Redesigning an antibody against a putative quinol monooxygenase

The target, a putative quinol monooxygenase from Pseudomonadota: MKNFAVVATIKIELGDRAEYVSALQAHALRCSETEPGTLEFRILVPQDDPNTVMLYELYSSAEAFQAHLEGASIAQMRAETSRFKTNLSGIICEQAN

The starting antibody Fv: VH: QVHLEESGGGLVKPGGSLRLSCVASGFTFSSYGMSWIRQAPGKGLEWLSYISRDGASISNADSMKGRFTISRDNARSSLYLQVHSLRVEDTAVYYCARMEFDHKKLTYYADHWGQGTLVTVSS VL: QSALTQPPSASGTPGQRVTISCSGSSSNNWNIYVHWYQQLPGTAPKLLIYSDNNRPSGVPDRFSGSRSGTSASLAISGLRSEDEADYYCAALDDFFFDVVFGTGTKVTVL

Predicted starting complex, target first:
Amino acid sequence: MKNFAVVATIKIELGDRAEYVSALQAHALRCSETEPGTLEFRILVPQDDPNTVMLYELYSSAEAFQAHLEGASIAQMRAETSRFKTNLSGIICEQAN
Amino acid sequence: QVHLEESGGGLVKPGGSLRLSCVASGFTFSSYGMSWIRQAPGKGLEWLSYISRDGASISNADSMKGRFTISRDNARSSLYLQVHSLRVEDTAVYYCARMEFDHKKLTYYADHWGQGTLVTVSS
Amino acid sequence: QSALTQPPSASGTPGQRVTISCSGSSSNNWNIYVHWYQQLPGTAPKLLIYSDNNRPSGVPDRFSGSRSGTSASLAISGLRSEDEADYYCAALDDFFFDVVFGTGTKVTVL
């Protein structure tokens, strides 16, 4: 199966972003260390929109994505960020290169 | 043939606790995530909790408010729901369900359900 | 947690086509695929349609599903008395595991 990407947008309440990004950074590091099928996890902070975090995620397969969703790191991320009000949206993309 | 059988329901007073069980057979239990779903008398379906196949990832509905704890024992092909501080509004049939993943659409759905176990919370 | 909206009831005579709508908020745009469950009186729910339009083995082809944007539909063609049941749609909300069920539709065969 081909690699695929997830481009995600997280809407978050004003003032919460820095702490939320810190949790995302720890999550990304755990994924890089423990999830061989999570090839990239990039955290993007829009310069002119303080209520938004964007993610670029790259997976080797649907099975790799399922493993990420069911993994210990995302579970820890959910626990650490449960107090934040967020809205997640995203688009599944084929990797063209 | 996939089979799921819930047990552990019964009559309990408000503030009480119960441990619900679901025994699975006819499939490799450790290959599937599982959910608990309830239905109050005359009402619709309410998802409560999900646990991934190895137990590493758990998701809970806000309505549980930390009073319910999902767990699994893959060696015994069993799913559990520990329910605490029960209220009259927790009266419902509790179902366990096997959660299947659609690898093309990247979504989860309940492909097999048990027959349910009734919990009645009454003073 | 949000609910998906369904009409409370629908009815038809044997042989007719009945449709049931399921609508959600635009905040569910991450995973928009809709699943349908049938609950016959006094029984557990049973999977009827998954991922908008797929029938599992054993479900008659007179049951079909579709979705356009945030609005999904279950159609029952050739309505039979055994189709009298409650029907629930479902979708994932945030983080792929937060299941949201529809409010349910009672189908009556007249």

The site spans a helical stretch from Ala62 to Ser82 and neighbouring strands carrying Phe4, Val6, Leu88 and Ile92. It mixes hydrophobic surface with charged residues such as Glu70 and Arg78. Antibody residues are marked HC (heavy chain) or LC (light chain) and numbered sequentially along each chain; unmarked residues are the target's. All structures and outcomes here are model predictions, plausible but unverified by experiment.

1. HC Leu106 packs against Phe4, Ala62, Phe65 and Ile92, HC Tyr108 hydrogen-bonds to Glu70, and LC Phe95 touches Leu88. After mutating HC leucine 106 to arginine, HC tyrosine 108 to arginine and LC phenylalanine 95 to leucine, how well does the antibody bind? Result: Probably far less well than the starting design, which remains the current lead. No reliable pose emerges. Charge on a hydrophobic patch may contribute.

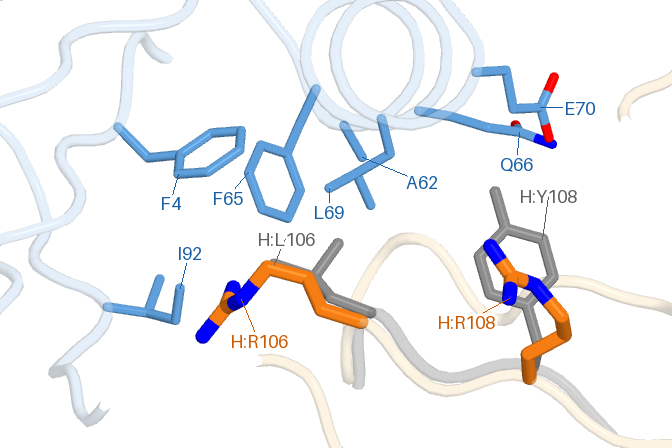
HC Arg106 and Arg108 near Phe65 and Glu70, laid onto the earlier pose, with old side chains gray, new ones orange and target residues blue. These views use one predicted model apiece and draw its polar contacts as dashes; only those that persist from model to model count as bonds in the text.

2. HC Tyr50 grazes Glu70, HC Arg53 forms a salt bridge with it, and LC Asp94 brushes Leu88. Is combining HC tyrosine 50 to leucine, HC arginine 53 to lysine and LC aspartate 94 to glutamate a gain, a loss or neutral? Result: A large predicted loss. The model cannot place the antibody confidently. Although charges are preserved, the fit around Glu70 may be disturbed.

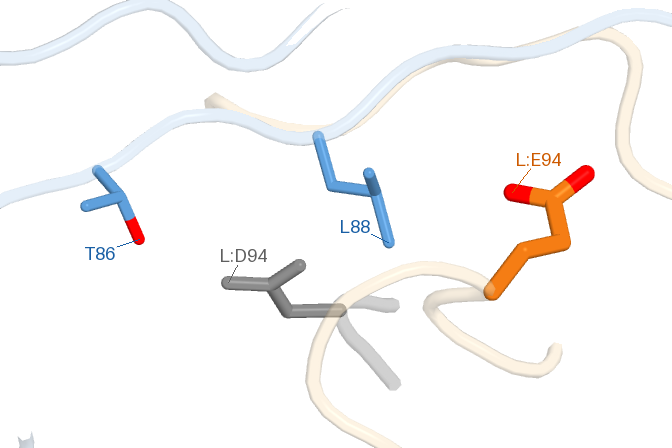
LC aspartate 94 to glutamate near Thr86 and Leu88, laid onto the earlier pose.

3. HC Ser57 rests against Glu70, and LC Phe96 against Phe65 and Leu69. True or false: with HC serine 57 to alanine and LC phenylalanine 96 to tryptophan, binding falls below the current lead's? Result: False; predicted binding is about the same, and the lead stands. HC Ala57 still meets Glu70, while LC Trp96 finds no lasting partner, suggesting that the old ring's contacts are dispensable.

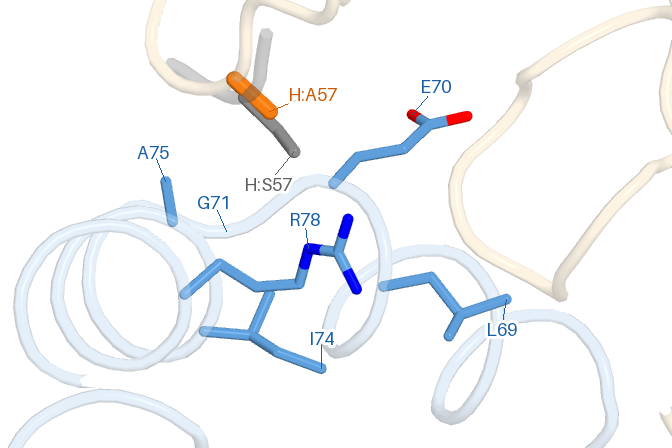
HC serine 57 to alanine, with Leu69, Glu70 and Arg78.

4. HC Ala56 touches Ala72, HC Thr107 has no stable contact, and LC Asp94 skims Leu88. Do HC alanine 56 to isoleucine, HC threonine 107 to serine and LC aspartate 94 to leucine improve recognition? Result: Yes, predicted recognition improves, making this the current lead. HC Ile56 stays on Ala72, HC Ser107 remains uninvolved, and LC Leu94 reaches Phe65. HC Phe101 adds packing on Ala62 and HC Tyr108 on Glu70, while LC Phe96 leaves Phe65 and Leu69 and HC His103 loses its bond to Gln66. Extra hydrophobic surface plausibly helps, though no mutation is isolated.

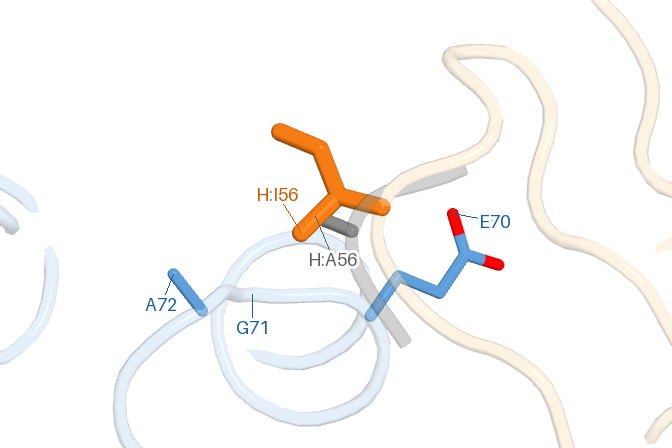
HC alanine 56 to isoleucine, with Glu70, Gly71 and Ala72.

5. HC Ser59 grazes Arg78, HC Leu106 covers the Phe4 patch, and LC Ser27 hydrogen-bonds to Asn87. Could HC serine 59 to aspartate, HC leucine 106 to methionine and LC serine 27 to aspartate cost some grip? Result: Yes, the modelled grip loosens. HC Asp59 forms a salt bridge with Arg78 and HC Met106 keeps leucine's partners, but LC Asp27 disengages and LC Leu94 leaves Phe65. The new bridge apparently cannot compensate.

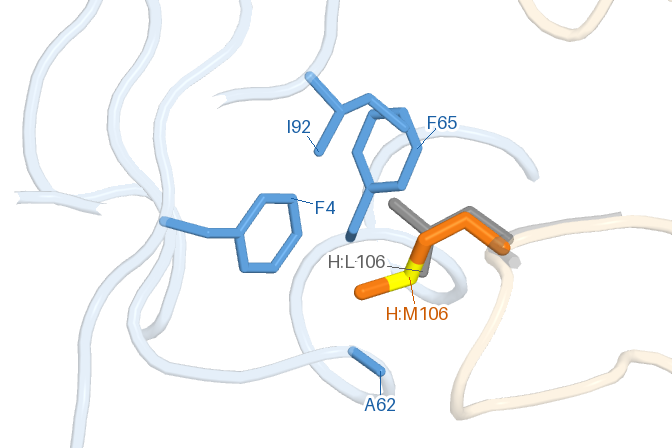
HC leucine 106 to methionine, with Phe4, Ala62, Phe65 and Ile92.

6. LC Asn28 lightly touches Asn87 and Leu88, while LC Phe95 packs on Leu88 and makes a backbone hydrogen bond with Arg78. How does binding fare after LC asparagine 28 to tyrosine and LC phenylalanine 95 to leucine? Result: Probably less well. LC Tyr28 finds no partner, and LC Leu95 keeps Leu88 but loses Arg78. HC His103 loses a bond to Glu63, and HC Tyr108 its packing on Glu70. The smaller side chain may seat the loop less securely.

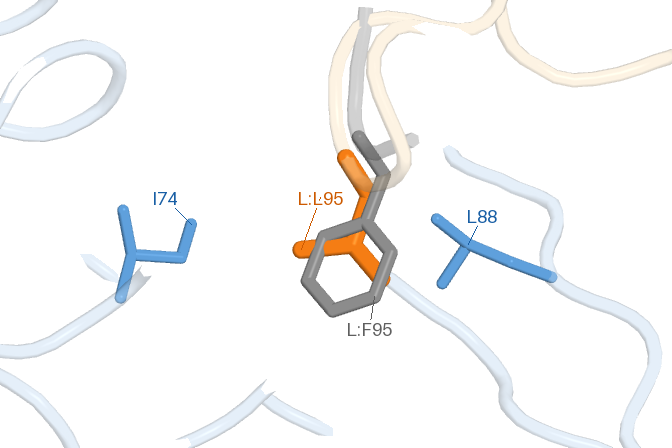
LC phenylalanine 95 to leucine, with Ile74 and Leu88.

7. HC Ile56 contacts Ala72, HC Phe101 lies on Ala62 and Gln66, and HC Tyr108 bonds to and packs on Glu70. Do HC isoleucine 56 to valine, HC phenylalanine 101 to glycine and HC tyrosine 108 to phenylalanine amount to gain, loss or neither? Result: A heavy predicted loss, with no dependable pose. Removing one ring and the hydroxyl that bonds to Glu70 likely undermines the hold on the helix.

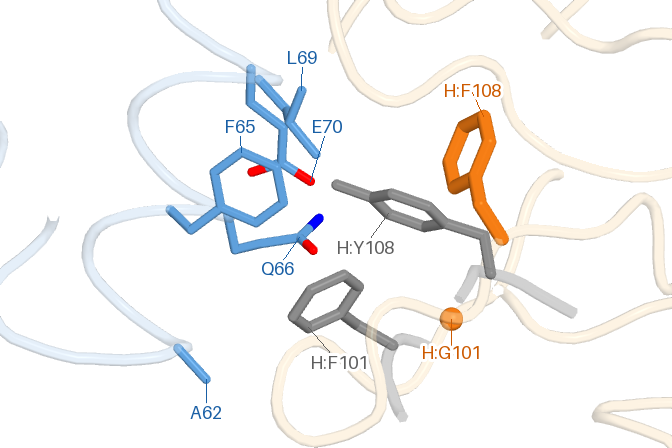
HC tyrosine 108 to phenylalanine and phenylalanine 101 to glycine, with Ala62, Gln66 and Glu70.

8. HC Tyr50 and HC Tyr108 now both hydrogen-bond to Glu70, and HC Ser52 rests against it. True or false: HC tyrosine 50 to leucine, HC serine 52 to tyrosine and HC tyrosine 108 to arginine weaken binding? Result: True, predicted binding is far weaker and the pose is unresolved. Arginine complements glutamate in charge, but the reshaped surroundings may no longer fit it.

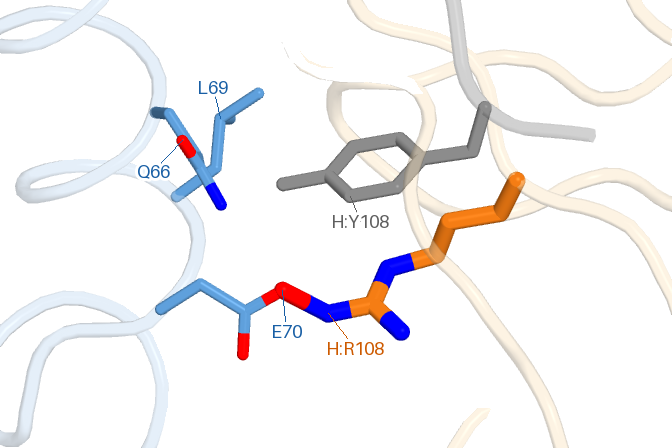
HC tyrosine 108 to arginine, with Gln66, Leu69 and Glu70.

9. The same tyrosines hold Glu70, and HC Phe101 covers Ala62 and Gln66. Do HC tyrosine 50 to arginine, HC phenylalanine 101 to histidine and HC tyrosine 108 to lysine improve recognition? Result: No, predicted recognition worsens sharply, leaving no convincing pose. Flexible positive side chains seem poor substitutes for rings that both pack and bond.

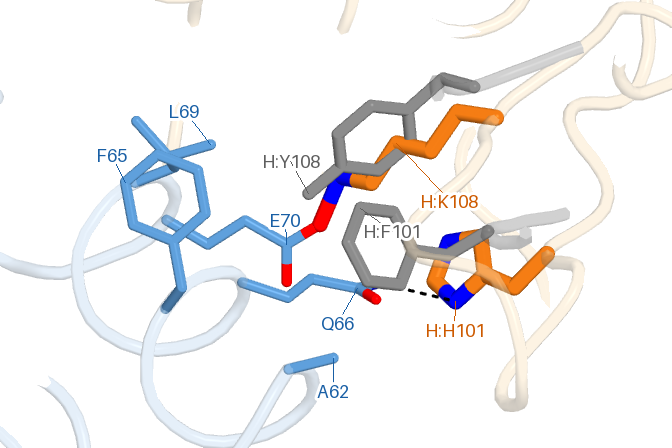
HC tyrosine 108 to lysine and phenylalanine 101 to histidine, with Ala62, Gln66 and Glu70.

10. LC Val34 has no lasting target contact, and LC Phe96 only brushes Arg78 and Thr86. Could LC valine 34 to isoleucine and LC phenylalanine 96 to tryptophan cost some grip? Result: No, the modelled grip tightens, and this becomes the current lead. LC Trp96 packs on Arg78 and Ser82, and LC Phe95 adds packing on Met77 and Arg78. A broad indole suits arginine's flat face. The contrast with step 3 may reflect the intervening mutations or LC Ile34, although it makes no steady contact.

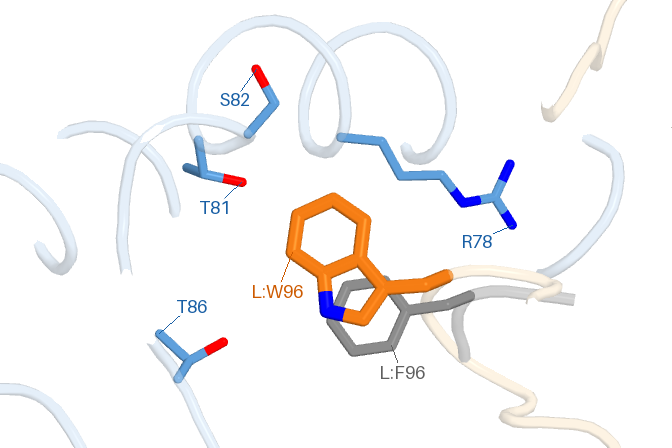
LC phenylalanine 96 to tryptophan, with Arg78, Thr81, Ser82 and Thr86.

11. HC Phe101 sits on Ala62 and Gln66, HC Leu106 on the Phe4 patch, and LC Trp96 on Arg78 and Ser82. After HC phenylalanine 101 to leucine, HC leucine 106 to histidine and LC tryptophan 96 to glycine, how well does the antibody bind? Result: Probably much less well. No trustworthy pose is found, perhaps because packing suffers across both chains.

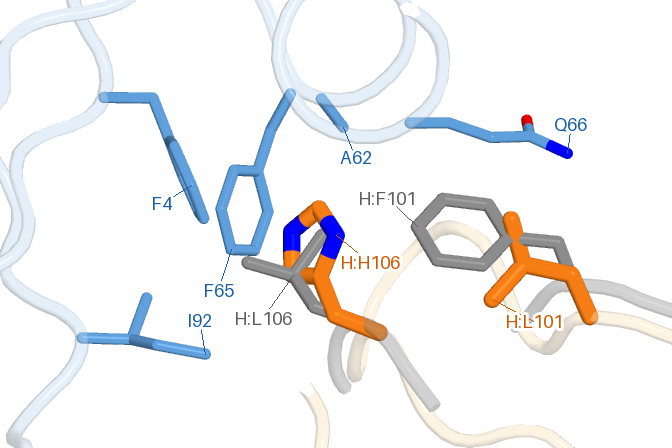
HC leucine 106 to histidine and phenylalanine 101 to leucine, with Phe4, Phe65 and Gln66.

12. HC Lys104 has no steady partner, HC Leu106 covers its patch, and LC Asn29 packs on Asn87 and bonds to the backbone of Thr86 and Leu88. Are HC lysine 104 to aspartate, HC leucine 106 to alanine and LC asparagine 29 to threonine together a gain, a loss or neutral? Result: A large predicted loss. HC Asp104 stays unengaged, HC Ala106 retains only Phe4 and Phe65, and LC Thr29 merely grazes Ser89 and Gly90. HC His103 leaves Ala62 and LC Phe95 leaves Met77. Alanine may be too small for the patch.

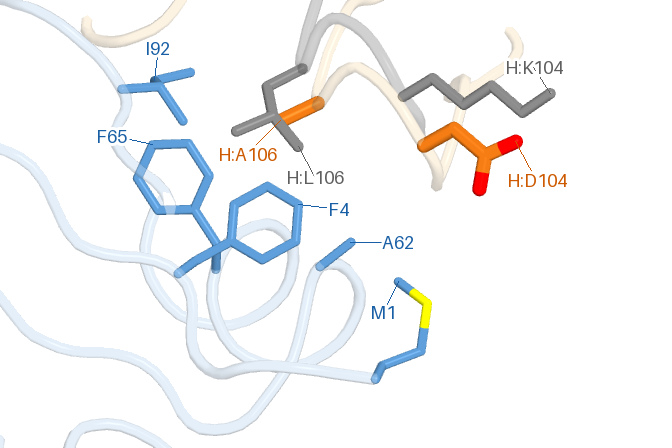
HC leucine 106 to alanine and lysine 104 to aspartate, with Met1, Phe4, Phe65 and Ile92.

13. HC Tyr50 bonds to Glu70, HC Leu106 lies on the Phe4 patch, and LC Asn28 skims Asn87. True or false: HC tyrosine 50 to arginine, HC leucine 106 to lysine and LC asparagine 28 to tyrosine weaken binding? Result: True, predicted binding declines. HC Arg50 and LC Tyr28 find no partners, LC Leu94 loses a contact with Leu69, and LC Phe95 loses packing on Met77 and Arg78. HC Lys106 keeps leucine's contacts, presumably through its hydrocarbon stem, though its charge may be unwelcome.

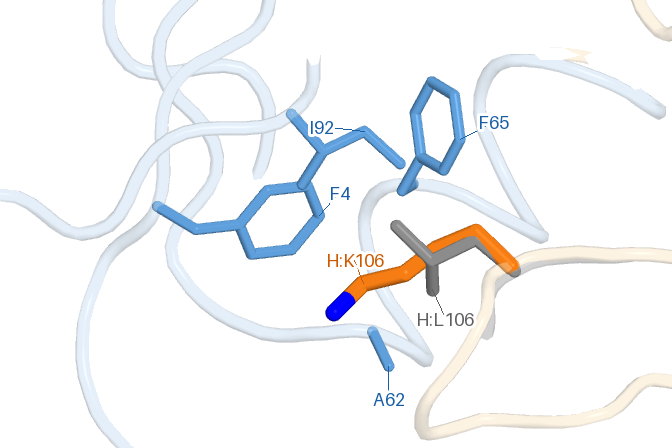
HC leucine 106 to lysine, with Phe4, Ala62, Phe65 and Ile92.

14. HC Ile56 touches Ala72, HC Leu106 meets the Phe4 patch, and LC Ser27 makes a backbone hydrogen bond with Asn87. Do HC isoleucine 56 to alanine, HC leucine 106 to aspartate and LC serine 27 to glycine improve recognition? Result: No, predicted recognition is far worse and the placement uncertain. Burying a carboxylate against hydrophobic residues is a likely cost.

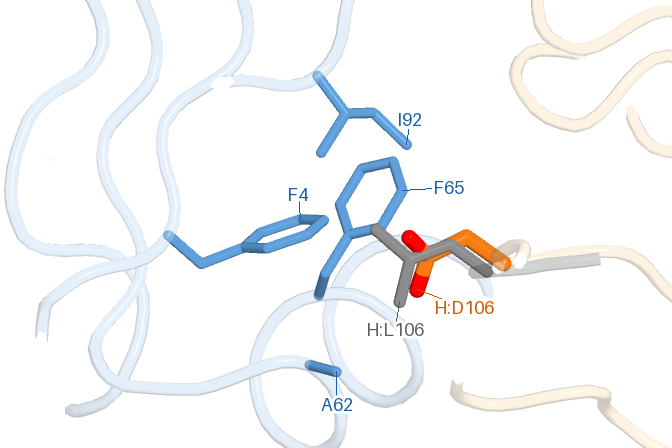
HC leucine 106 to aspartate, with Phe4, Ala62, Phe65 and Ile92.

15. HC Phe101 covers Ala62 and Gln66, LC Asn29 holds Thr86 through Leu88, and LC Trp96 lies on Arg78 and Ser82. Could HC phenylalanine 101 to histidine, LC asparagine 29 to valine and LC tryptophan 96 to glutamine cost some grip? Result: Yes, the modelled grip loosens greatly, and the pose shifts. HC His101 and HC Tyr108 bond to Gln66, LC Gln96 moves to Leu88, and LC Val29 disengages. HC Arg53 loses its salt bridge to Glu70 and HC Leu106 leaves Ile92, losses the new bonds apparently cannot offset.

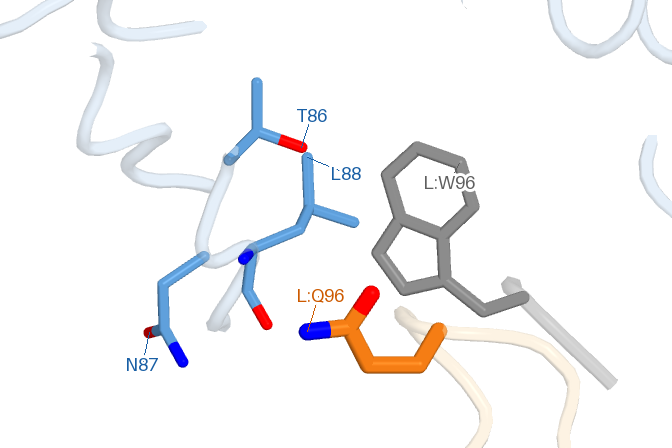
LC tryptophan 96 to glutamine near Thr86, Asn87 and Leu88, with the old binder laid onto the new pose.

16. HC Ser52 and HC Tyr108 flank Glu70, while LC Phe95 nestles among Ile74, Met77, Arg78 and Leu88. How does binding fare after HC serine 52 to glutamate, HC tyrosine 108 to histidine and LC phenylalanine 95 to tryptophan? Result: Probably far worse, with no settled pose. The added glutamate may repel Glu70, and tryptophan may overfill the pocket.

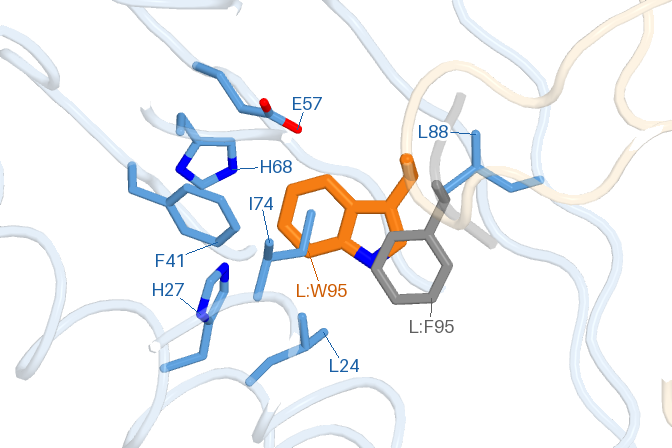
LC phenylalanine 95 to tryptophan, with His68, Ile74 and Leu88.

17. HC Phe101 packs on Ala62 and Gln66, and LC Asn29 bonds to the backbone of Thr86 and Leu88. Is pairing HC phenylalanine 101 to leucine with LC asparagine 29 to leucine a gain, a loss or neutral? Result: A large predicted loss, without a credible pose. Leucine offers neither a flat ring nor side-chain hydrogen bonds, and either absence could matter.

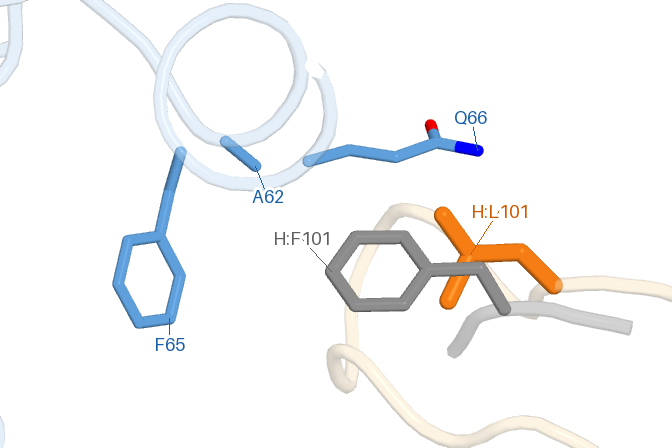
HC phenylalanine 101 to leucine, with Ala62, Phe65 and Gln66.

18. HC Leu106 covers the Phe4 patch, LC Asn29 holds Thr86 through Leu88, and LC Phe97 now lacks a stable contact. True or false: HC leucine 106 to proline, LC asparagine 29 to serine and LC phenylalanine 97 to leucine weaken binding? Result: False; predicted binding improves, giving a new lead. HC Pro106 keeps Phe4, Phe65 and Ile92, LC Ser29 and LC Trp30 pack on Ser89, LC Leu97 reaches Arg78, and HC Ser57 bonds to Glu70's backbone. HC Tyr50 loses its Glu70 bond, HC Phe101 leaves Ala62 and LC Leu94 leaves Leu69. Proline may stiffen the loop while staying nonpolar, but the credit cannot be divided.

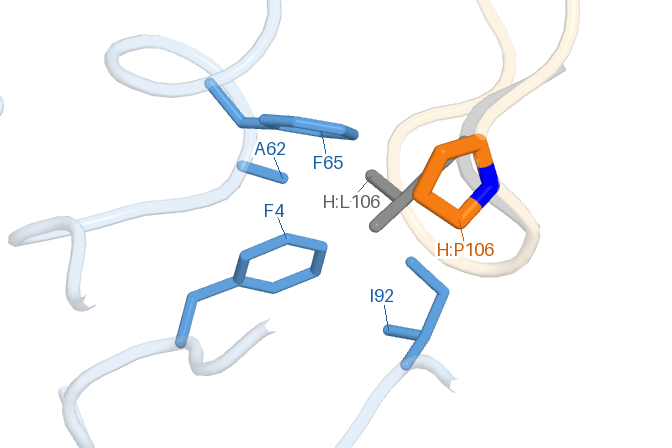
HC leucine 106 to proline, with Phe4, Ala62, Phe65 and Ile92.

The best design carries the mutations of steps 4, 10 and 18, and is predicted to bind far better than the start, with a confidently modelled interface: VH: QVHLEESGGGLVKPGGSLRLSCVASGFTFSSYGMSWIRQAPGKGLEWLSYISRDGISISNADSMKGRFTISRDNARSSLYLQVHSLRVEDTAVYYCARMEFDHKKPSYYADHWGQGTLVTVSS VL: QSALTQPPSASGTPGQRVTISCSGSSSNSWNIYIHWYQQLPGTAPKLLIYSDNNRPSGVPDRFSGSRSGTSASLAISGLRSEDEADYYCAALDLFWLDVVFGTGTKVTVL

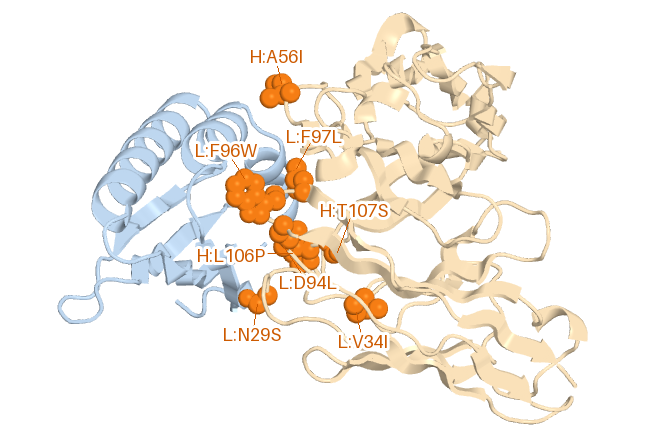
The final complex, with the target pale blue, the antibody pale orange and mutated side chains as orange spheres.

What does this target want? The predictions favor a polar cradle for Glu70, built from HC Tyr108, HC Arg53 and small residues at HC 52 and 57. They favor an aromatic HC Phe101 beside Gln66, supported by HC His103, and nonpolar HC Ile56 on Ala72. The patch of Phe4, Phe65 and Ile92 suits proline or leucine at HC 106. LC Trp30 covers the strands around Val6 and Leu88, with serines at LC 27 and 29 alongside. LC Phe95 fills the pocket by Ile74 and Met77, while LC Trp96 and LC Leu97 pack on Arg78.

The predictions disfavor charge at HC 106, replacing HC Tyr108, HC Phe101 or HC Tyr50, resizing LC Phe95, and branched side chains at LC 29. Because every step combines mutations, these preferences remain inferences.